# A minibinder against a DUF4242 domain

A valine, flanked by a tyrosine and a pair of threonines, marks an extended loop on the target, a DUF4242 domain-containing protein from Actinophytocola sp. A 91-residue minibinder lies against this loop and the strands beside it. All structures here are computed, and the effect of each substitution is inferred from those predictions rather than measured.

Target: MREAARYVSVGQVIRSYLVECYWPGVTTAAYAETVDRVAATALPADGGVRFLGSLLVPVDEVVFYRFSGQSRTDVERACTAAELPFQRVLEYVTTAPTPHPA

Starting binder: MSVEEKVREFVEEVIEEAEEGDGGLILAMEDGKLHMFIIYEDDTAKALVYPPDEEVNEVLELMAKYAREFAEDYEEVVEKFAELLEELLEQ

Modelled complex:
Amino acid sequence: MREAARYVSVGQVIRSYLVECYWPGVTTAAYAETVDRVAATALPADGGVRFLGSLLVPVDEVVFYRFSGQSRTDVERACTAAELPFQRVLEYVTTAPTPHPA
Amino acid sequence: MSVEEKVREFVEEVIEEAEEGDGGLILAMEDGKLHMFIIYEDDTAKALVYPPDEEVNEVLELMAKYAREFAEDYEEVVEKFAELLEELLEQ
Repeated sequence: MREAARYVSVGQVIRSYLVECYWPGVTTAAYAETVDRVAATALPADGGVRFLGSLLVPVDEVVFYRFSGQSRTDVERACTAAELPFQRVLEYVTTAPTPHPA
Repeated sequence: MSVEEKVREFVEEVIEEAEEGDGGLILAMEDGKLHMFIIYEDDTAKALVYPPDEEVNEVLELMAKYAREFAEDYEEVVEKFAELLEELLEQ
């Protein structure tokens, strides 16, 4: 029998990700509807990913969705499952407080 | 507008938002580019993207310089800003 690898919580690091989505012609109403959908569909996703909120950059017509997770791949999977097309995922640091964990 | 002028304005706005207690700063590195976001109370953001790796250290030095210059009376704000920059560099 092979020895089990140690994958205990000690090795789990929660990181923060921005998911970049170009949205030409974005409106406040359409943005709000999409944010609500992402929040609803990301909640039942893999237990390692949480939706933290979103940012609208109006001048650039870009939305950034904020997620926490253990890896970029986990965040990408959550976005795919939520049918959220994206351009790329960026790891970030912030002064803003994170929401309380579940 | 020059890189220095953009960084100075960005830092001034970050200090102002931090003093109001309603905003935040996001930093990210991707493809050798520094992405900086000021988050406003209404969850909109202003974004700046800076050029390739050889200039990123200069931008970070300018950010530290202006953070100390503009926030001298707000040492806690400067310390939080410096911690964020250090965290970014460790990634």

The binder's first strand makes backbone hydrogen bonds with target Val93, Thr94 and Thr95, its third strand pairs with target Leu56, and its third helix rests on the loop. Each step alters the baseline, the best design so far. Substitutions always refer to the binder.

## The loop and its covering helix and strand

Problem: Tell me if Leu84 to His compromises predicted binding.

Solution: Yes, severely. Leu84, in the third helix, lies against target Val93, Thr94 and Thr95. With histidine, no reliable bound arrangement emerges. A flat, polar ring probably suits this patch less well than leucine does.

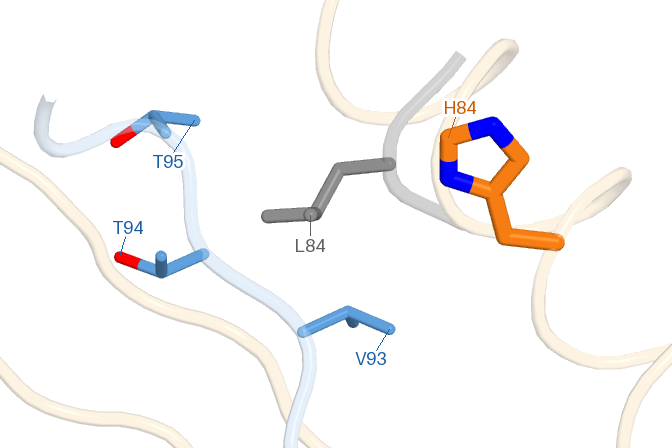
Leu84 to His, laid onto the earlier pose near target Val93, Thr94 and Thr95, with the old side chain gray, the new one orange and target residues blue. These views use one predicted model apiece and draw its polar contacts as dashes; the text counts only contacts that most of the models share.

Problem: Determine whether modelled binding rises after Gly24 to Glu.

Solution: Yes, it rises. Gly24, in the first strand, only grazes target Thr95. Glutamate forms a salt bridge with target Arg66, hydrogen-bonds to Thr94 and rests on Ala96, so the gain plausibly comes from placing an acid within reach of polar partners. Binder Leu27 and Lys80 also gain contacts, while Glu87 and Gln91 lose theirs. Glu24 joins the baseline.

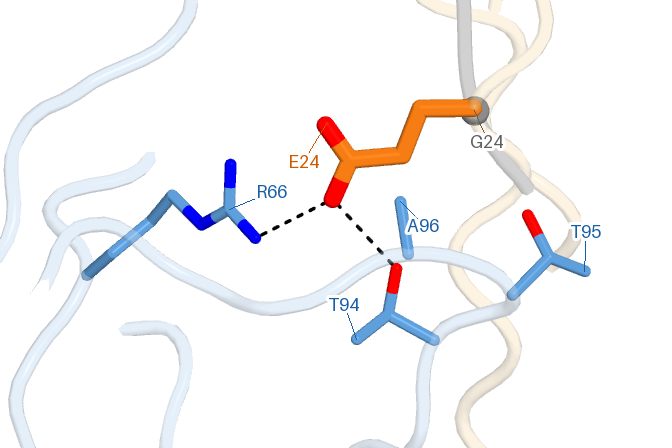
Gly24 to Glu, with target Arg66, Thr94, Thr95 and Ala96.

Problem: True or false: Leu27 to Phe, Ile39 to Val and Glu90 to Gln would boost predicted affinity.

Solution: False; it goes down. Phe27 keeps the first strand's backbone bond and packing with target Val93, Val39 in the second strand still meets target Leu55, and helix position 90 has no lasting contact either way. The contacts neither explain the loss nor single out a substitution.

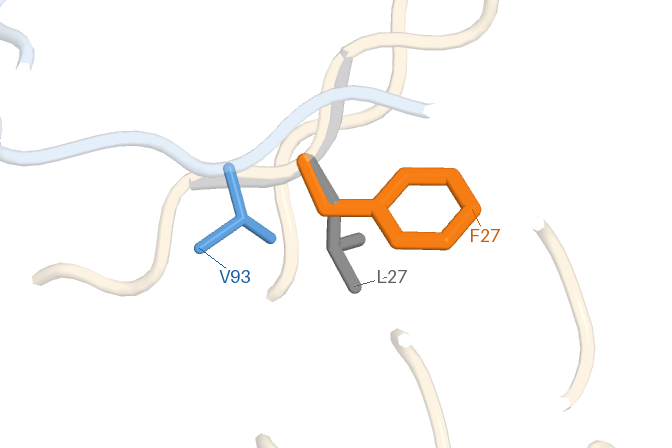
Leu27 to Phe, beside target Val93.

Problem: Tell me if Leu84 to His compromises modelled binding with Glu24 present.

Solution: Yes, it weakens it. Leu84 here touches only target Val93, whereas histidine also reaches Thr94 and Thr95 and hydrogen-bonds to their backbone. Those extra contacts may not repay the cost of burying a polar ring.

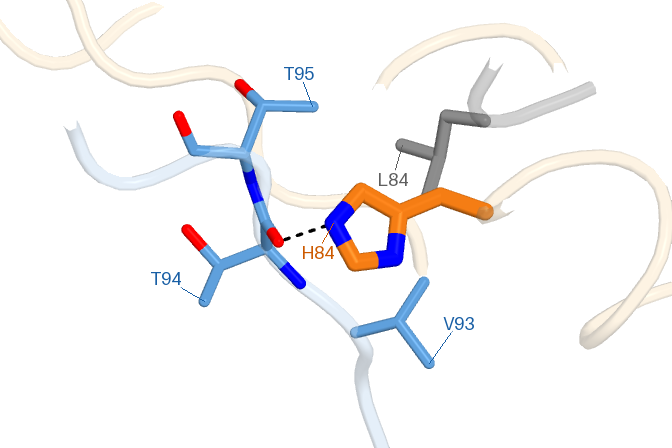
Leu84 to His, with target Val93, Thr94 and Thr95.

## The target's strands and the loop beside them

Problem: Determine whether predicted binding rises after Glu20 to Asp, Gly23 to Leu and Ala47 to Leu.

Solution: Yes, it rises. In the third strand, Ala47 merely brushes target Val57 and Asp60, while Leu47 settles on target Phe64, a natural hydrophobic partner. Loop residue 23 gives up a backbone hydrogen bond to target Thr95, and position 20, in the first helix, makes no regular contact.

Elsewhere, binder Asp31 gains a salt bridge and His35 a hydrogen bond with target Arg88. Binder Glu87 returns to target Val93, while Leu27 and Lys80 lose their packing. Leu47 is a plausible contributor, but the credit cannot be divided. All three substitutions enter the baseline.

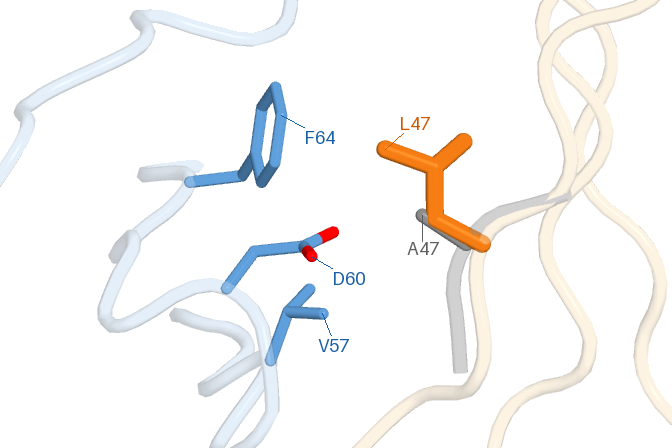
Ala47 to Leu, with target Val57, Asp60 and Phe64.

Problem: True or false: Leu88 to Met would boost the binder's expected affinity.

Solution: False; it drops sharply. Leu88, in the third helix, presses on target Val93, but methionine holds no consistent contact. Both are hydrophobic, so leucine's branched, less flexible shape seems to matter.

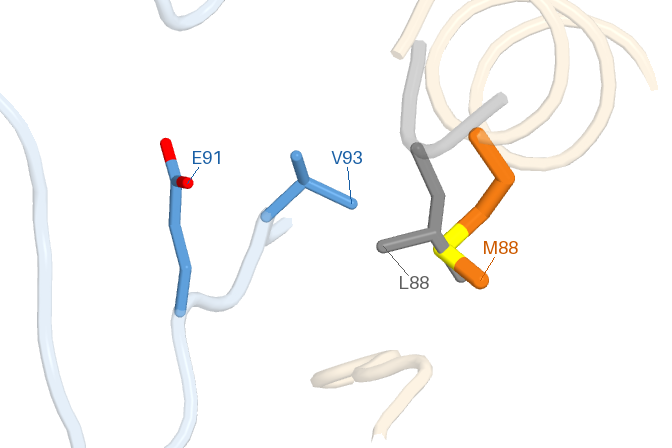
Leu88 to Met, near target Glu91 and Val93.

Problem: Tell me if His35 to Arg compromises computed binding.

Solution: Yes, badly. His35, in the second strand, hydrogen-bonds to target Arg88 and lies on Leu90. Arginine keeps the Leu90 contact and gains a salt bridge with target Glu20, but brings positive charge close to Arg88, and binder Asp31 loses its bridge to that residue. Repulsion and the lost bonds probably outweigh the new pairing.

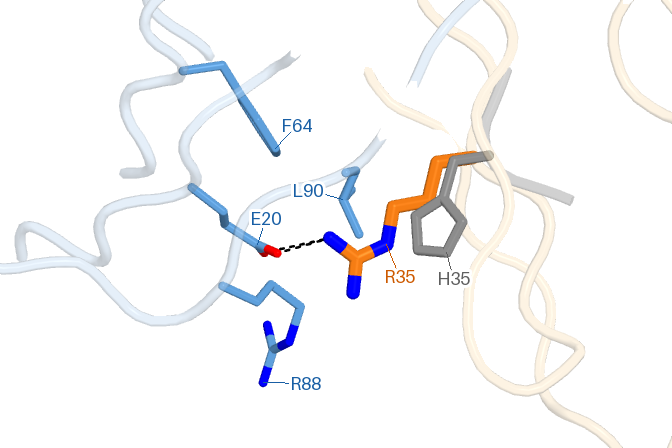
His35 to Arg, with target Glu20, Phe64, Arg88 and Leu90.

## Around target Val93

Problem: Determine whether predicted binding rises after Leu84 to His on the baseline containing Leu47.

Solution: No, it falls steeply. Leucine covers target Val93, Thr94 and Thr95; histidine packs only against Val93 and hydrogen-bonds to the Thr94 backbone. Histidine loses in all three backgrounds, suggesting that nonpolar cover is worth more here than a hydrogen bond.

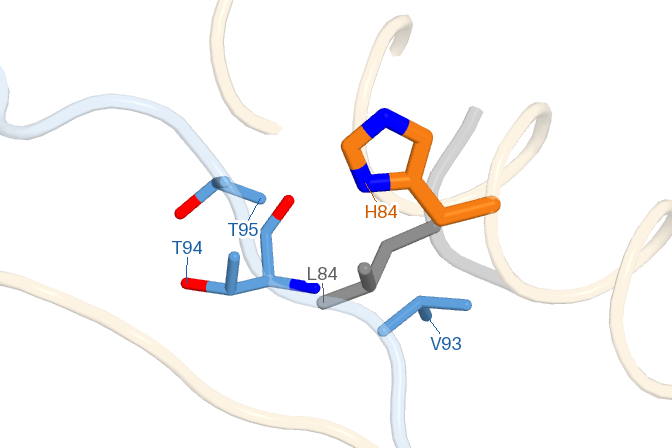
Leu84 to His near target Val93, Thr94 and Thr95, with the old binder laid onto the new pose.

Problem: True or false: Leu27 to Val, Asp31 to Glu and Glu87 to Leu would boost modelled affinity.

Solution: False; it goes far down. Val27 retains the backbone bond to target Val93, and Glu31, in a loop, retains the salt bridge with target Arg88. In the third helix, Leu87 scarcely reaches Val93, where glutamate made contact. Looser packing around that valine may contribute, but no single substitution can be blamed.

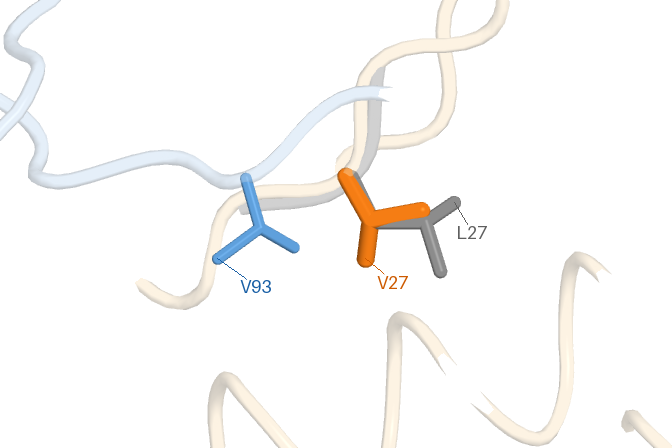
Leu27 to Val, beside target Val93.

## The binder's sheet and adjoining loop

Problem: Tell me if Asp22 to Gly, Ile26 to Leu and Phe37 to Ile compromise predicted binding.

Solution: No, it stays about level. In the first strand, Ile26 touches target Tyr92, and leucine adds Leu18, Arg66 and Thr94. In the second, Phe37 sits on target Leu18 and Phe64, which the smaller isoleucine only skims. Loop position 22 has no stable contact. Binder Lys80 gains packing, while Leu25 and Glu87 lose some. Gains and losses may cancel, and the baseline is unchanged.

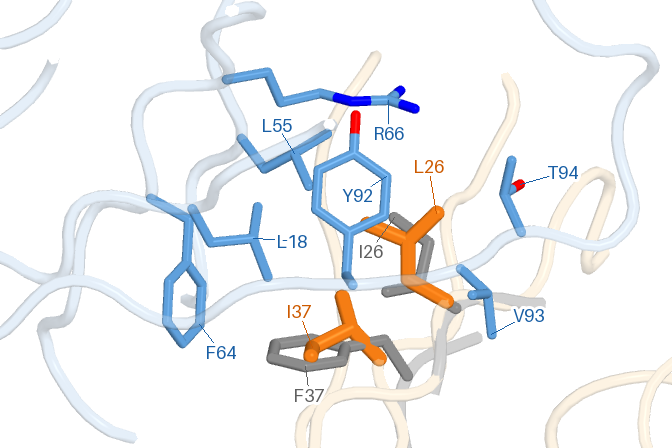
Ile26 to Leu and Phe37 to Ile, with target Leu18, Leu55, Phe64, Arg66, Tyr92, Val93 and Thr94.

Problem: Determine whether computed binding rises after Gly21 to Lys.

Solution: No, it falls a long way. Neither residue makes lasting contact with the target, and a new contact between binder Lys80 and target Thr95 does not explain the loss. Glycine may permit a backbone turn that the loop before the first strand needs.

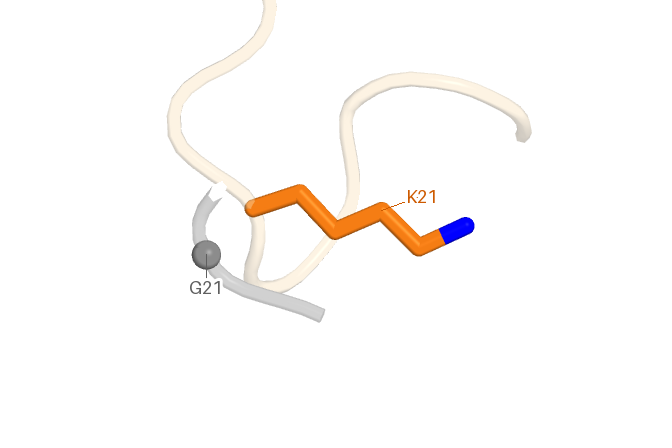
Gly21 to Lys, with no target residue close enough to be drawn.

Problem: True or false: Leu27 to Thr would boost predicted affinity.

Solution: False; it drops heavily. The backbone bond to target Val93 survives, but binder Leu88 loses its contact with that valine. Leu27 may support the helix against the loop, a job poorly suited to a small polar residue. The variants with phenylalanine and valine here also lose ground, though both carry other changes.

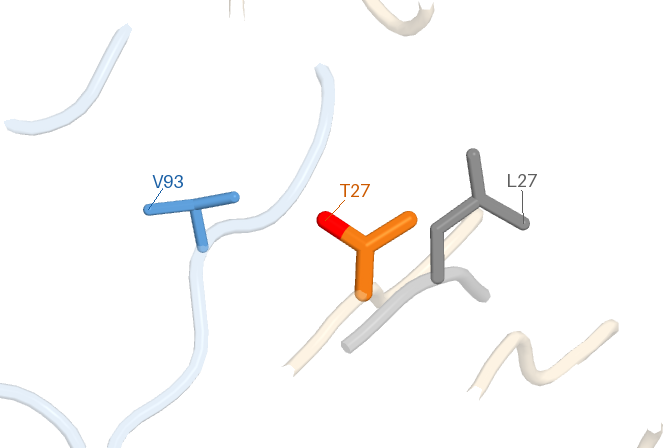
Leu27 to Thr, beside target Val93.

Problem: Tell me if Asp22 to Gly, Ile26 to Leu and Lys80 to Arg compromise modelled binding.

Solution: Yes, they weaken it. Leu26 again extends beyond target Tyr92 to Leu18, Arg66 and Thr94, and position 22 stays out of regular contact. In the third helix, Arg80 rests on target Thr95 and hydrogen-bonds to its backbone, where lysine had no steady partner. Binder Glu87 loses target Val93. The mostly added contacts do not account for the decline.

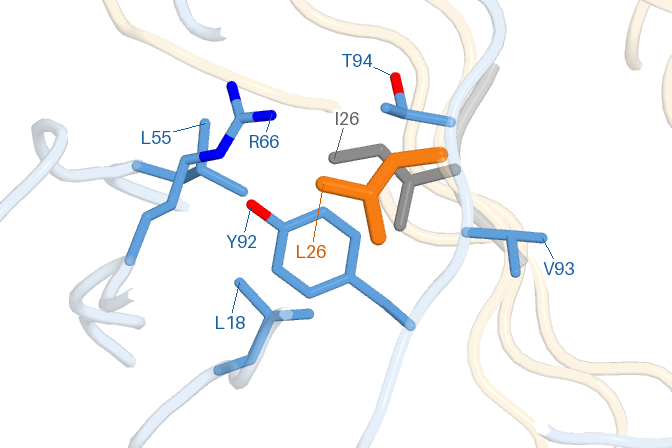
Ile26 to Leu, with target Leu18, Leu55, Arg66, Tyr92, Val93 and Thr94.

## The binder's C-terminal end and central strands

Problem: Determine whether predicted binding rises after Gln91 to Trp.

Solution: No, it falls. The binder's terminal glutamine lies against target Glu91. Tryptophan meets target Arg2 instead, and binder Lys80 picks up target Thr95. A bulky ring may fit this polar edge less well than glutamine.

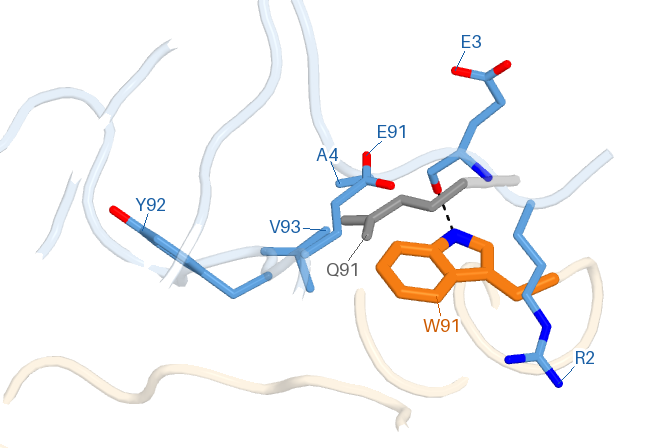
Gln91 to Trp near target Arg2, Glu3, Ala4, Glu91, Tyr92 and Val93, with the old binder laid onto the new pose.

Problem: True or false: Glu87 to Leu alone would boost expected affinity.

Solution: False; it goes down. Both side chains touch target Val93, so the contacts offer no explanation. The position may be partly exposed, letting glutamate lean on the valine while its charge stays in water. The earlier variant containing Leu87 falls further, hinting that Val27 or Glu31 adds a cost.

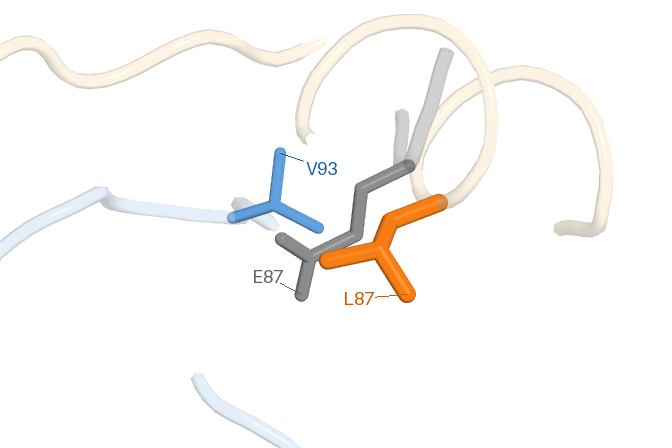
Glu87 to Leu, beside target Val93.

Problem: Tell me if Met29 to Gln, Asp31 to Ile and Phe37 to Val compromise computed binding.

Solution: Yes, drastically, and no dependable pose is found. In the baseline, Met29 of the first strand just brushes target Glu91, Asp31 pairs with Arg88, and Phe37 covers Leu18 and Phe64. Isoleucine cannot form the salt bridge and valine offers less nonpolar surface, but the share of each substitution is unknown.

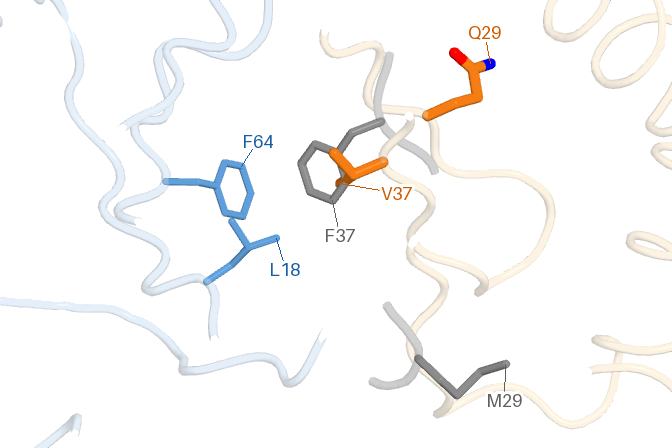
Phe37 to Val and Met29 to Gln, laid onto the earlier pose, with target Leu18 and Phe64.

## What the target wants

The best design carries Glu20 to Asp, Gly23 to Leu, Gly24 to Glu and Ala47 to Leu. Its interface is confidently modelled, and its predicted binding is far better than at the start.

Final binder: MSVEEKVREFVEEVIEEAEDGDLELILAMEDGKLHMFIIYEDDTAKLLVYPPDEEVNEVLELMAKYAREFAEDYEEVVEKFAELLEELLEQ

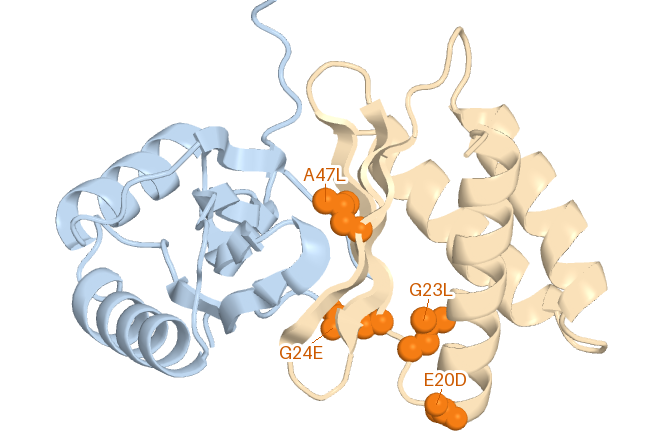
The final complex, with the target pale blue, the binder pale orange and side chains that differ from the start as orange spheres.

The predictions favor a binder anchored by backbone pairing on two sides: Leu25 and Leu27 with target Thr95 and Val93, and Asp43 and Ala45 with target Leu56. Around target Val93, they favor leucines at binder positions 27, 84 and 88, with Glu87 alongside and Gln91 at the edge. Hydrophobic side chains at 37, 39 and 47 cover target Leu18, Leu55 and Phe64, although the preference at each is not isolated.

The target's arginines are met by acids: binder Glu24 with Arg66, Glu30 with Arg72, and Asp31, aided by His35, with Arg88. Of these acids, Glu24 has the clearest support. The predictions disfavor positive charge beside target Arg88, polar residues at binder positions 27 and 84, methionine at 88, leucine at 87, tryptophan at 91, and lysine in place of Gly21.